# Reading the interface of a minibinder against a thioesterase domain

The starting design was a 76-residue helical minibinder, modelled against a thioesterase domain-containing protein from Robiginitomaculum sp.

Target sequence: MTDRFAKAARDGTTHVDGFNQISQGLLPGHMGIEFTHMEPDRIEAFLQIEQHHLNPSGFLHGGTVVSLADTLAGYATVINLPEGATGFTTIELKTNFLSTAANGKLFGRAKPLHIGRSTQVWDVETWREADQKITAHFRCTQMVFFAKG

Starting binder: METKAEKAARMFRRTFRAYVRFIADIDDPEEREEEAERGRIMIYFMAAARYRLDPDEEAELRPVREEEFEREMRKL

Co-folded model of the target and the binder:
């Protein structure tokens, strides 16, 4: 844990690399999630599908897909927090699983539906490497917190 | 005319100051300092992403990150 912040604090570390380093030792790092693009209106990441991502039937566990999507939306929310905000919490999330995969990479992209002062709504699509078919559509609502004034 | 790096620095200062007030209620001084360090690094990268800073612009923000941490920790 302590090493991830030391690594992220080093000179020359980009924000994409920094968020990836900070994630190590936490759920996103344990899931193998790697961010590749981080701008206010587009956040992208992937994971390499391994055995620990699968359900007993040999396909992606729904929790794996939700973990990727929720991670994307969470970091997207952080990037878009209004000045002075101290954090956020997820009020609600929903995922429609439209297809699945057993190997290769699982990709995700978050785009904003709504970025307000008190709430944000994020859409995430995930897709599989082999044929670029959408595996899931995710949406969540975030509530933003501020310090006492 | 404010540059992207100057906007990011202003956002960093305001957000980090609010964060320090948020964690001020943590009883253990060592835990409180650890949370401040986590927040400092997270808010730095948040600001760089928010204002689409390139590597040179991110480098301009680093002194602000270090100076603001020292300033706020003296108040705790």
């Amino acid at each position: 844990m302590t090493d991830r912040f030391a690594k992220a604090a080093r000179d020359g570390t980009t924000h994409v690399d920094g968020f990836n380093q900070i994630s190590q030792g936490l759920l996103p790092g344990h899931m193998g999630i790697e961010f590749t693009h981080m701008e206010p209106d587009r956040i992208e990441a992937f994971l390499q599908i391994e055995q620990h991502h699968l359900n007993p039937s040999g396909f992606l566990h729904g929790g794996t897909v939700v973990s990727l999507a929720d991670t994307l939306a969470g970091y997207a929310t952080v990037i878009n927090l209004p000045e002075g905000a101290t954090g956020f919490t997820t009020i609600e999330l929903k995922t429609n699983f439209l297809s699945t995969a057993a190997n290769g990479k699982l990709f995700g992209r978050a785009k904003p539906l709504h970025i307000g002062r008190s709430t944000q709504v994020w859409d995430v699509e995930t897709w599989r490497e082999a044929d670029q078919k959408i595996t899931a559509h995710f949406r969540c609502t975030q509530m933003v917190f501020f310090a006492k004034g | 005319m404010e540059t992207k790096a100057e906007k990011a620095a202003r956002m960093f200062r305001r957000t980090f100051r609010a964060y320090v007030r948020f964690i001020a209620d943590i009883d253990d001084p060592e835990e409180r300092e650890e949370e401040a360090e986590r927040g400092r690094i997270m808010i730095y990268f948040m600001a760089a992403a928010r204002y689409r800073l390139d590597p040179d612009e991110e480098a301009e923000l680093r002194p602000v990150r270090e100076e603001e941490f020292e300033r706020e920790m003296r108040k705790l």

Structures and effects alike come from computational prediction, and real binding may differ. Target residues are always labelled as such; all others belong to the binder.

Helix 2 lay across the target's helices, with I41 on target F5 and A9, F45 among target A8, H15, G18, F19 and I22, and M46 on target V78, I79 and L81. In the following loop, R52 formed salt bridges with target E39 and D41. Helix 1 ran past target E83, G84 and T86, while helix 3 placed E58 at target T14 and H15 and R62 at target D11.

## 1. M11R + A49W + R62Y

This mutant was predicted to be very harmful, and it had no reliable binding pose. A49 had sat against target H15 and I79, where tryptophan may be too bulky. Tyrosine also could not reproduce the salt bridge from R62 to target D11, and M11 had rested on target E83, so the cause remained ambiguous.

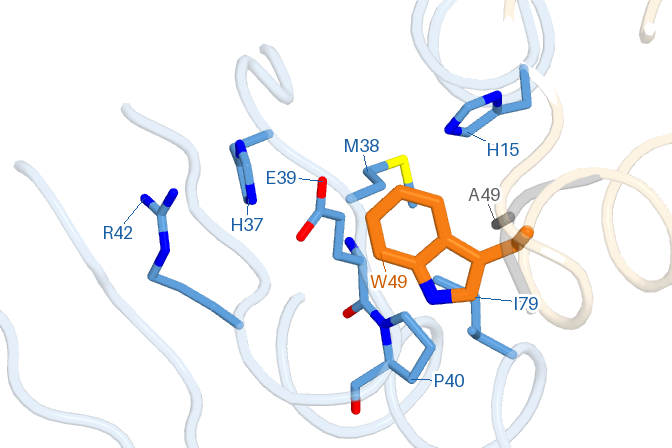
A49W overlaid on the earlier pose near target H15 and I79, with the old side chain gray, the new one orange and target residues blue. The close-ups each come from a single predicted structure, whose polar contacts are dashed; some don't hold up in repeat predictions, and the text doesn't count them.

## 2. A48L + R50H + E58K

Predicted binding was much weaker, with no convincing placement on the target. A48 had touched target H15, E58 had hydrogen-bonded to it, and R50 had reached the backbone of target L81. Leucine might crowd the histidine, but the three mutations could not be separated.

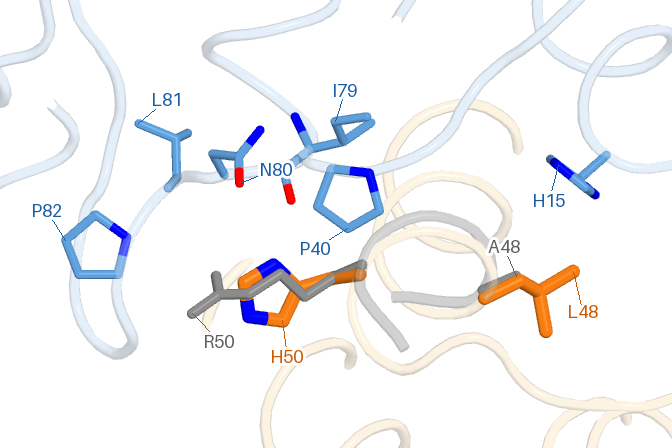
R50H and A48L with target H15, I79, N80 and L81.

## 3. F22R

F22R ranked higher and became the current lead. Arginine lay against target T86 as phenylalanine had, while A18 lost its contact with target G84. A flexible, charged side chain may suit this polar neighbor better than an aromatic ring, although the contacts showed no clear gain.

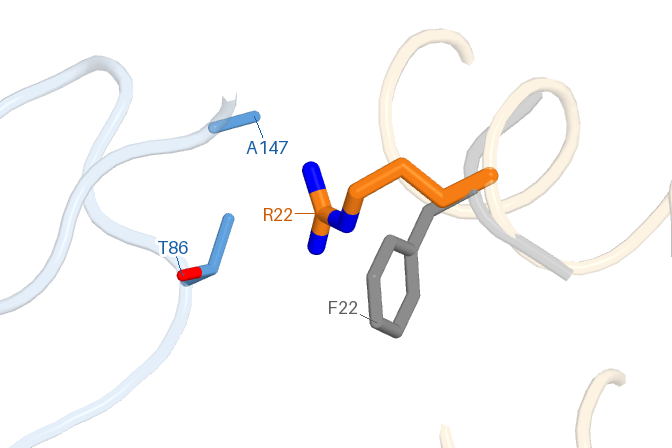
F22R beside target T86 and A147, with the old binder overlaid on the new pose.

## 4. E35L + I41L + M46R

Together these mutations were expected to enhance affinity, and all were carried forward. L41 kept isoleucine's contacts with target F5 and A9 and added target A8. M46 had rested on target V78 in the current lead; R46 packed against target V78 and L81 and hydrogen-bonded to the backbone of target V78. Arginine can do both because its hydrocarbon stem ends in hydrogen-bond donors.

Position 35 had no consistent contact before or after, and R50 lost its hydrogen bonds to the target backbone. The gain plausibly came from positions 41 and 46, but neither mutation was tested alone.

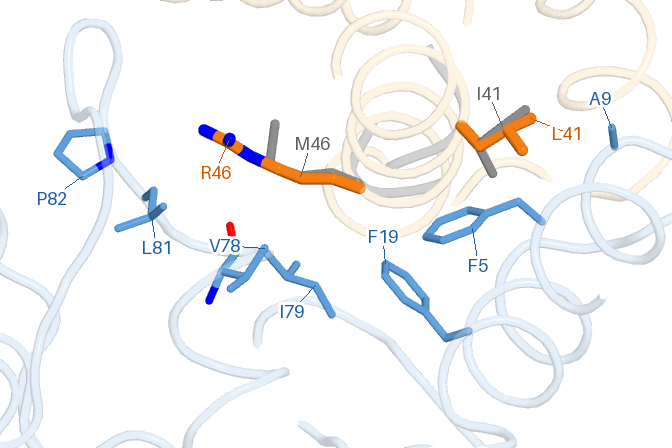
M46R and I41L with target F5, A9, V78 and L81.

## 5. F45N + R50F + R52Y

The combination ranked far lower. N45 still touched target H15, G18 and F19 but gave up the ring's contacts with target A8, T13, T14 and I22. Y52 lay against target H37 and E39 without arginine's salt bridges. F50 added target P40 to the existing contact with target I79, which apparently could not offset the lost packing and charge pairing.

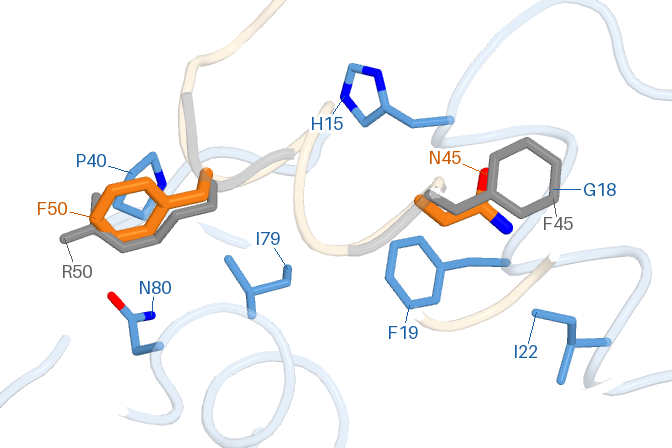
F45N and R50F with target H15, F19, I22, P40 and I79.

## 6. M42I + R52N + E58D

A large drop in affinity was expected, and the pose became uncertain. Neutral asparagine could not replace the salt bridges from R52 to target E39 and D41. The shorter aspartate might also miss target H15, which E58 had reached, and branched isoleucine might fit target F19 and I22 less well than methionine.

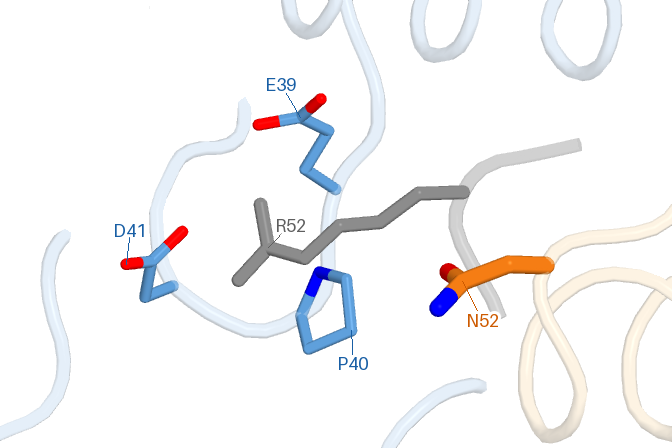
R52N beside target E39, P40 and D41.

## 7. R52I + L53V + E58D

This set was also predicted to be strongly harmful, leaving no dependable pose. L53 had only grazed target H15, so it had little direct contact to lose. As in mutant 6, the positive charge facing target E39 and D41 was removed and E58 was shortened, which left both changes under suspicion.

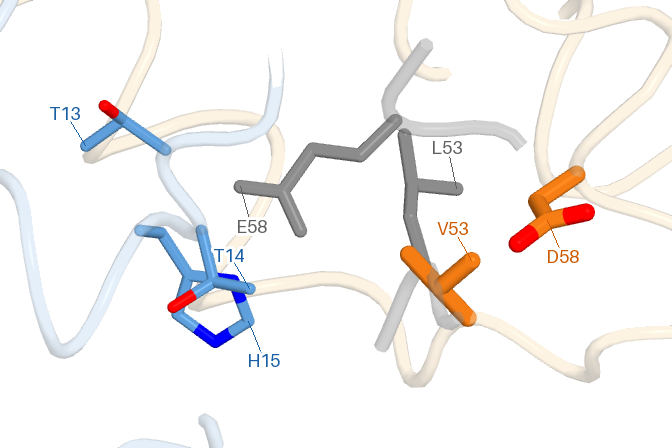
E58D and L53V overlaid on the earlier pose near target T13, T14 and H15.

## 8. F45W + R50K + R62D

Predicted binding fell sharply, and the binder shifted. W45 kept target H15, G18, F19 and I22 and gained target A9, but lost target A8, T13 and T14, suggesting that the larger ring could not sit where phenylalanine had. D62 lost the salt bridge to target D11, which an acid would tend to repel. K50 only brushed target I79, where R50 had packed.

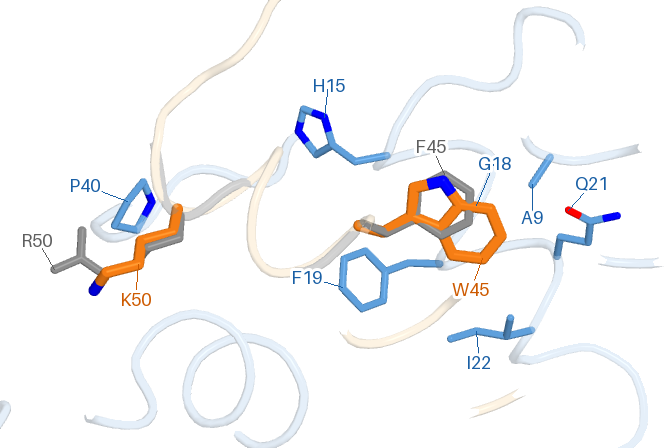
F45W and R50K with target A9, H15, F19, I22 and P40.

## 9. R46Y + R50Q + R62Q

These substitutions ranked far below the current lead and gave no trustworthy pose. The arginines had held target V78 and L81 (R46), target I79 (R50) and target D11 (R62). A rigid tyrosine may be unable to copy the way R46 combined packing with backbone hydrogen bonding, though the other mutations could have contributed.

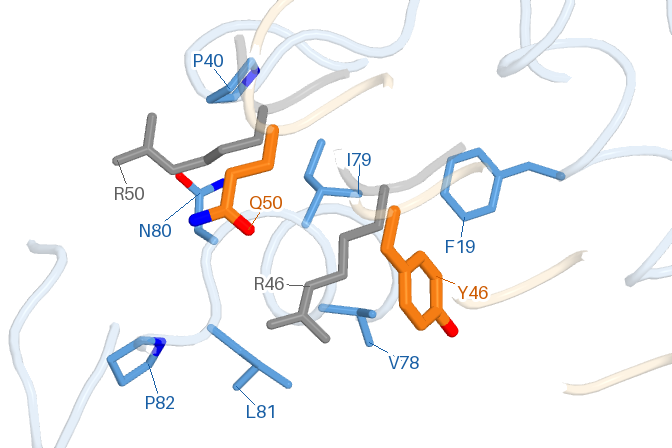
R46Y and R50Q with target V78, I79, N80 and L81.

## 10. F45E + A48D + R62P

The mutant was expected to reduce affinity greatly, and no pose was well supported. Glutamate put a charge where the ring had packed against target F19 and I22, and aspartate added another beside target H15. Burying charges is costly, and proline could have disturbed helix 3 besides removing the salt bridge to target D11.

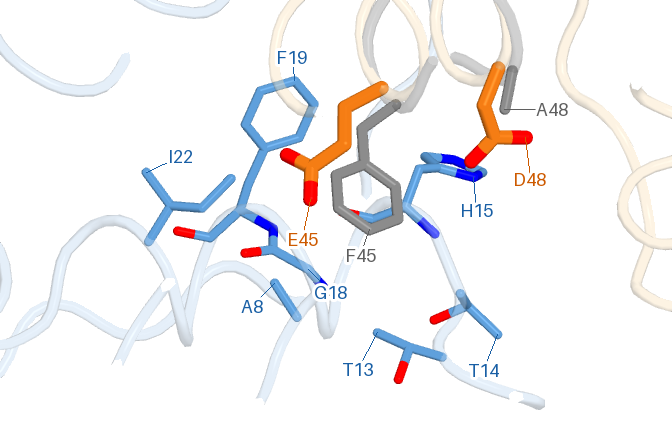
F45E and A48D overlaid on the earlier pose near target H15, F19 and I22.

## 11. M1H + R40M + E58R

This trio was predicted to be helpful and became the current lead. R58 stayed against target T14 but lost glutamate's hydrogen bonds to target H15, so those bonds were dispensable here. Position 1 remained without a stable contact, and M40 came only lightly against target M1, where R40 had made no lasting contact.

Elsewhere, R10 regained a salt bridge to target E83, M11 packed on that residue again, and R14 met target G84. R22, A48 and R50 lost packing contacts. Better seating of helix 1 may explain the gain, but no single mutation could be credited.

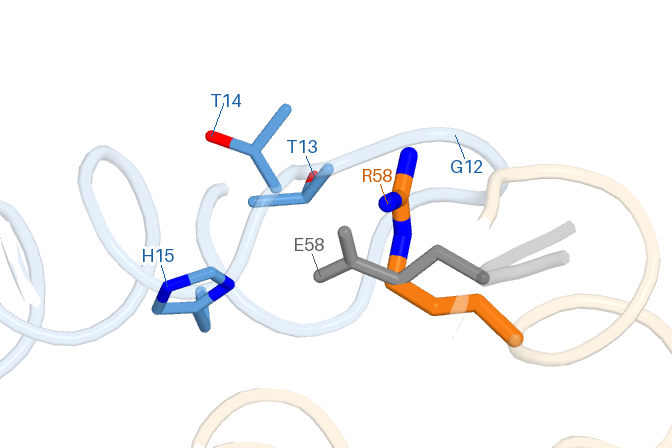
E58R beside target G12, T13, T14 and H15.

## 12. R46L + R52M + R62K

Much weaker binding was predicted, with no credible pose. In the current lead, R46 hydrogen-bonded to the backbone of target V78, L81, P82 and A85, which a leucine side chain cannot do. Methionine likewise could not pair with target E39 and D41 as R52 had. Lysine at least kept the charge of R62 near target D11.

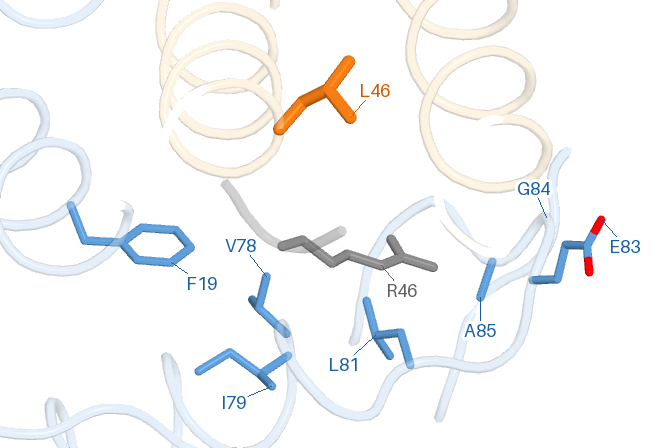
R46L overlaid on the earlier pose near target V78, L81 and A85.

## 13. A18D + F45S + R58S

The mutant ranked much lower, and its pose moved. S45 retained only target H15 and F19, probably leaving the phenylalanine's site underfilled. S58 lost target T14, and D18 lacked even alanine's faint contacts around target G84. R10, M11 and R14 also lost packing or charge pairing at target E83 and G84.

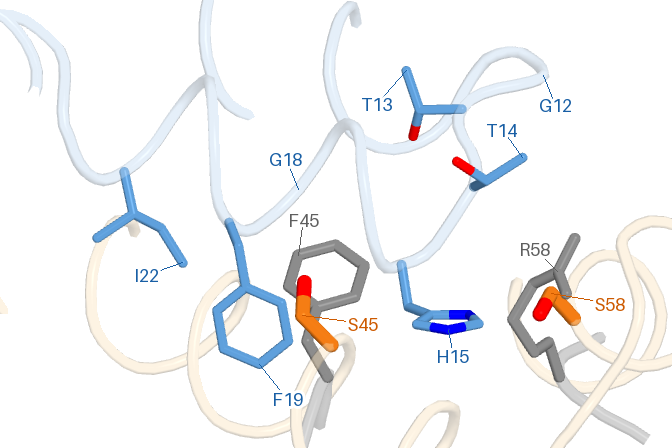
F45S and R58S with target T14, H15, F19 and I22.

## 14. E37Y + L41V + F45M

These mutations were expected to reduce affinity substantially, with the binder displaced. Y37 lost glutamate's hydrogen bonds to target T2 and bonded to target Q21 instead. V41 moved from target F5, A8 and A9 to target G18, F19 and I22, formerly neighbors of F45, while M45 touched target H15, F19 and I79. Smaller or more flexible hydrophobic side chains may have let helix 2 slide.

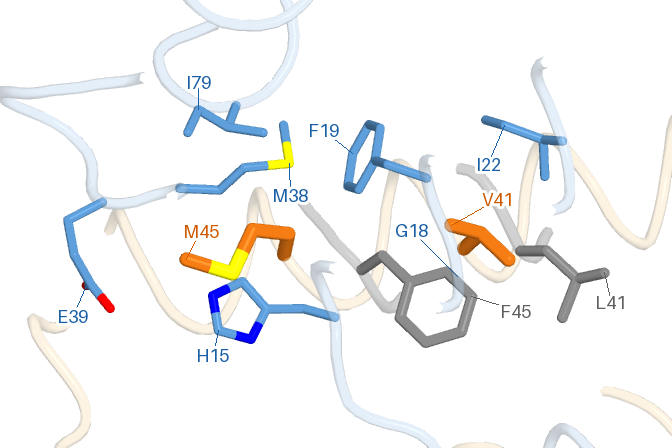
F45M and L41V with target H15, G18, F19, I22 and I79.

## 15. E37M

E37M was predicted to be harmless but no real improvement, so the current lead stayed. Methionine kept the packing on target M1 and F5 and lost the hydrogen bonds to target T2. Those bonds may contribute little, or new contacts from Y19 to target T86 and M42 to target V78 may have compensated.

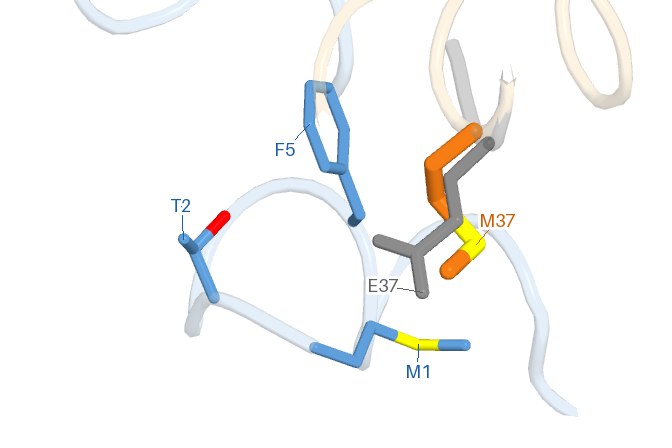
E37M beside target M1, T2 and F5.

## 16. R52Y

On its own, R52Y made predicted binding far weaker and left the pose unresolved. Tyrosine could offer packing near target P40, but no positive charge for target E39 and D41. This suggests that losing R52 also contributed in mutants 5, 6, 7 and 12.

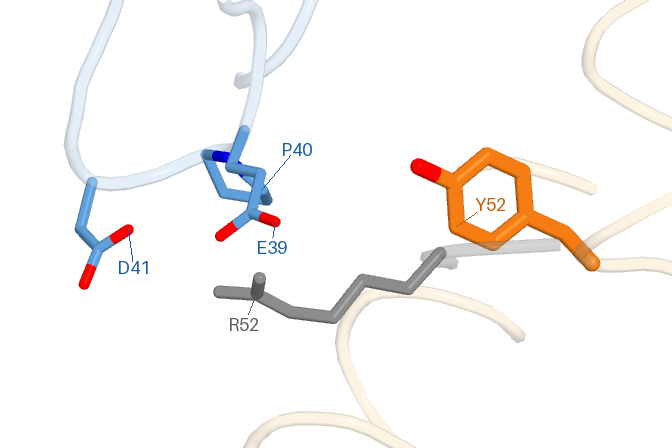
R52Y overlaid on the earlier pose beside target E39, P40 and D41.

## The final design

Mutant 11 was the best overall, carrying M1H + F22R + E35L + R40M + I41L + M46R + E58R. It ranked far above the start and had a confidently predicted interface.

Final binder: HETKAEKAARMFRRTFRAYVRRIADIDDPEEREELAERGMLMIYFRAAARYRLDPDERAELRPVREEEFEREMRKL

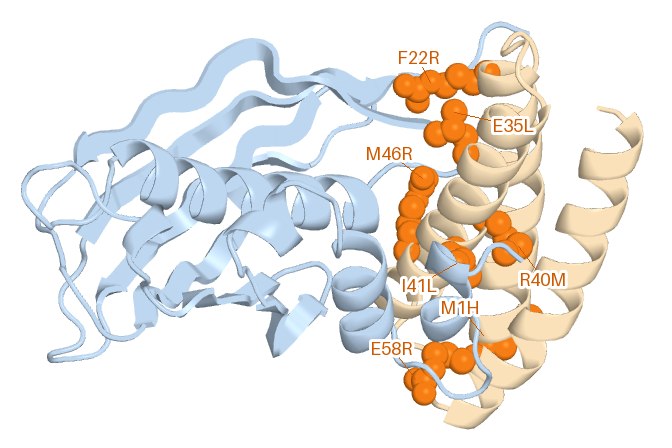
The final complex, with the target pale blue, the binder pale orange and side chains that differ from the start as orange spheres.

## What this target wants from a binder

The predictions favor a hydrophobic face on helix 2, with F45 among target H15, G18, F19 and I22, flanked by L41 on target F5, A8 and A9 and M42 on target F19 and I22. Every replacement of F45, whether larger, smaller or charged, ranked far lower, though always alongside other mutations.

Around that core, they favor arginines: R52 for target E39 and D41, R46 for the backbone of target V78, L81, P82 and A85, and R22 beside target T86, whose backbone it hydrogen-bonded in the final model. Positions 52 and 22 have the support of single mutations. R10, M11 and R14 at target E83 complete the helix 1 side, while position 37 accepts glutamate or methionine.

The clearest things to avoid are removing the positive charge at 52 and replacing F45. On less direct evidence, the predictions also favor keeping R46, R62 and the small alanines at 48 and 49.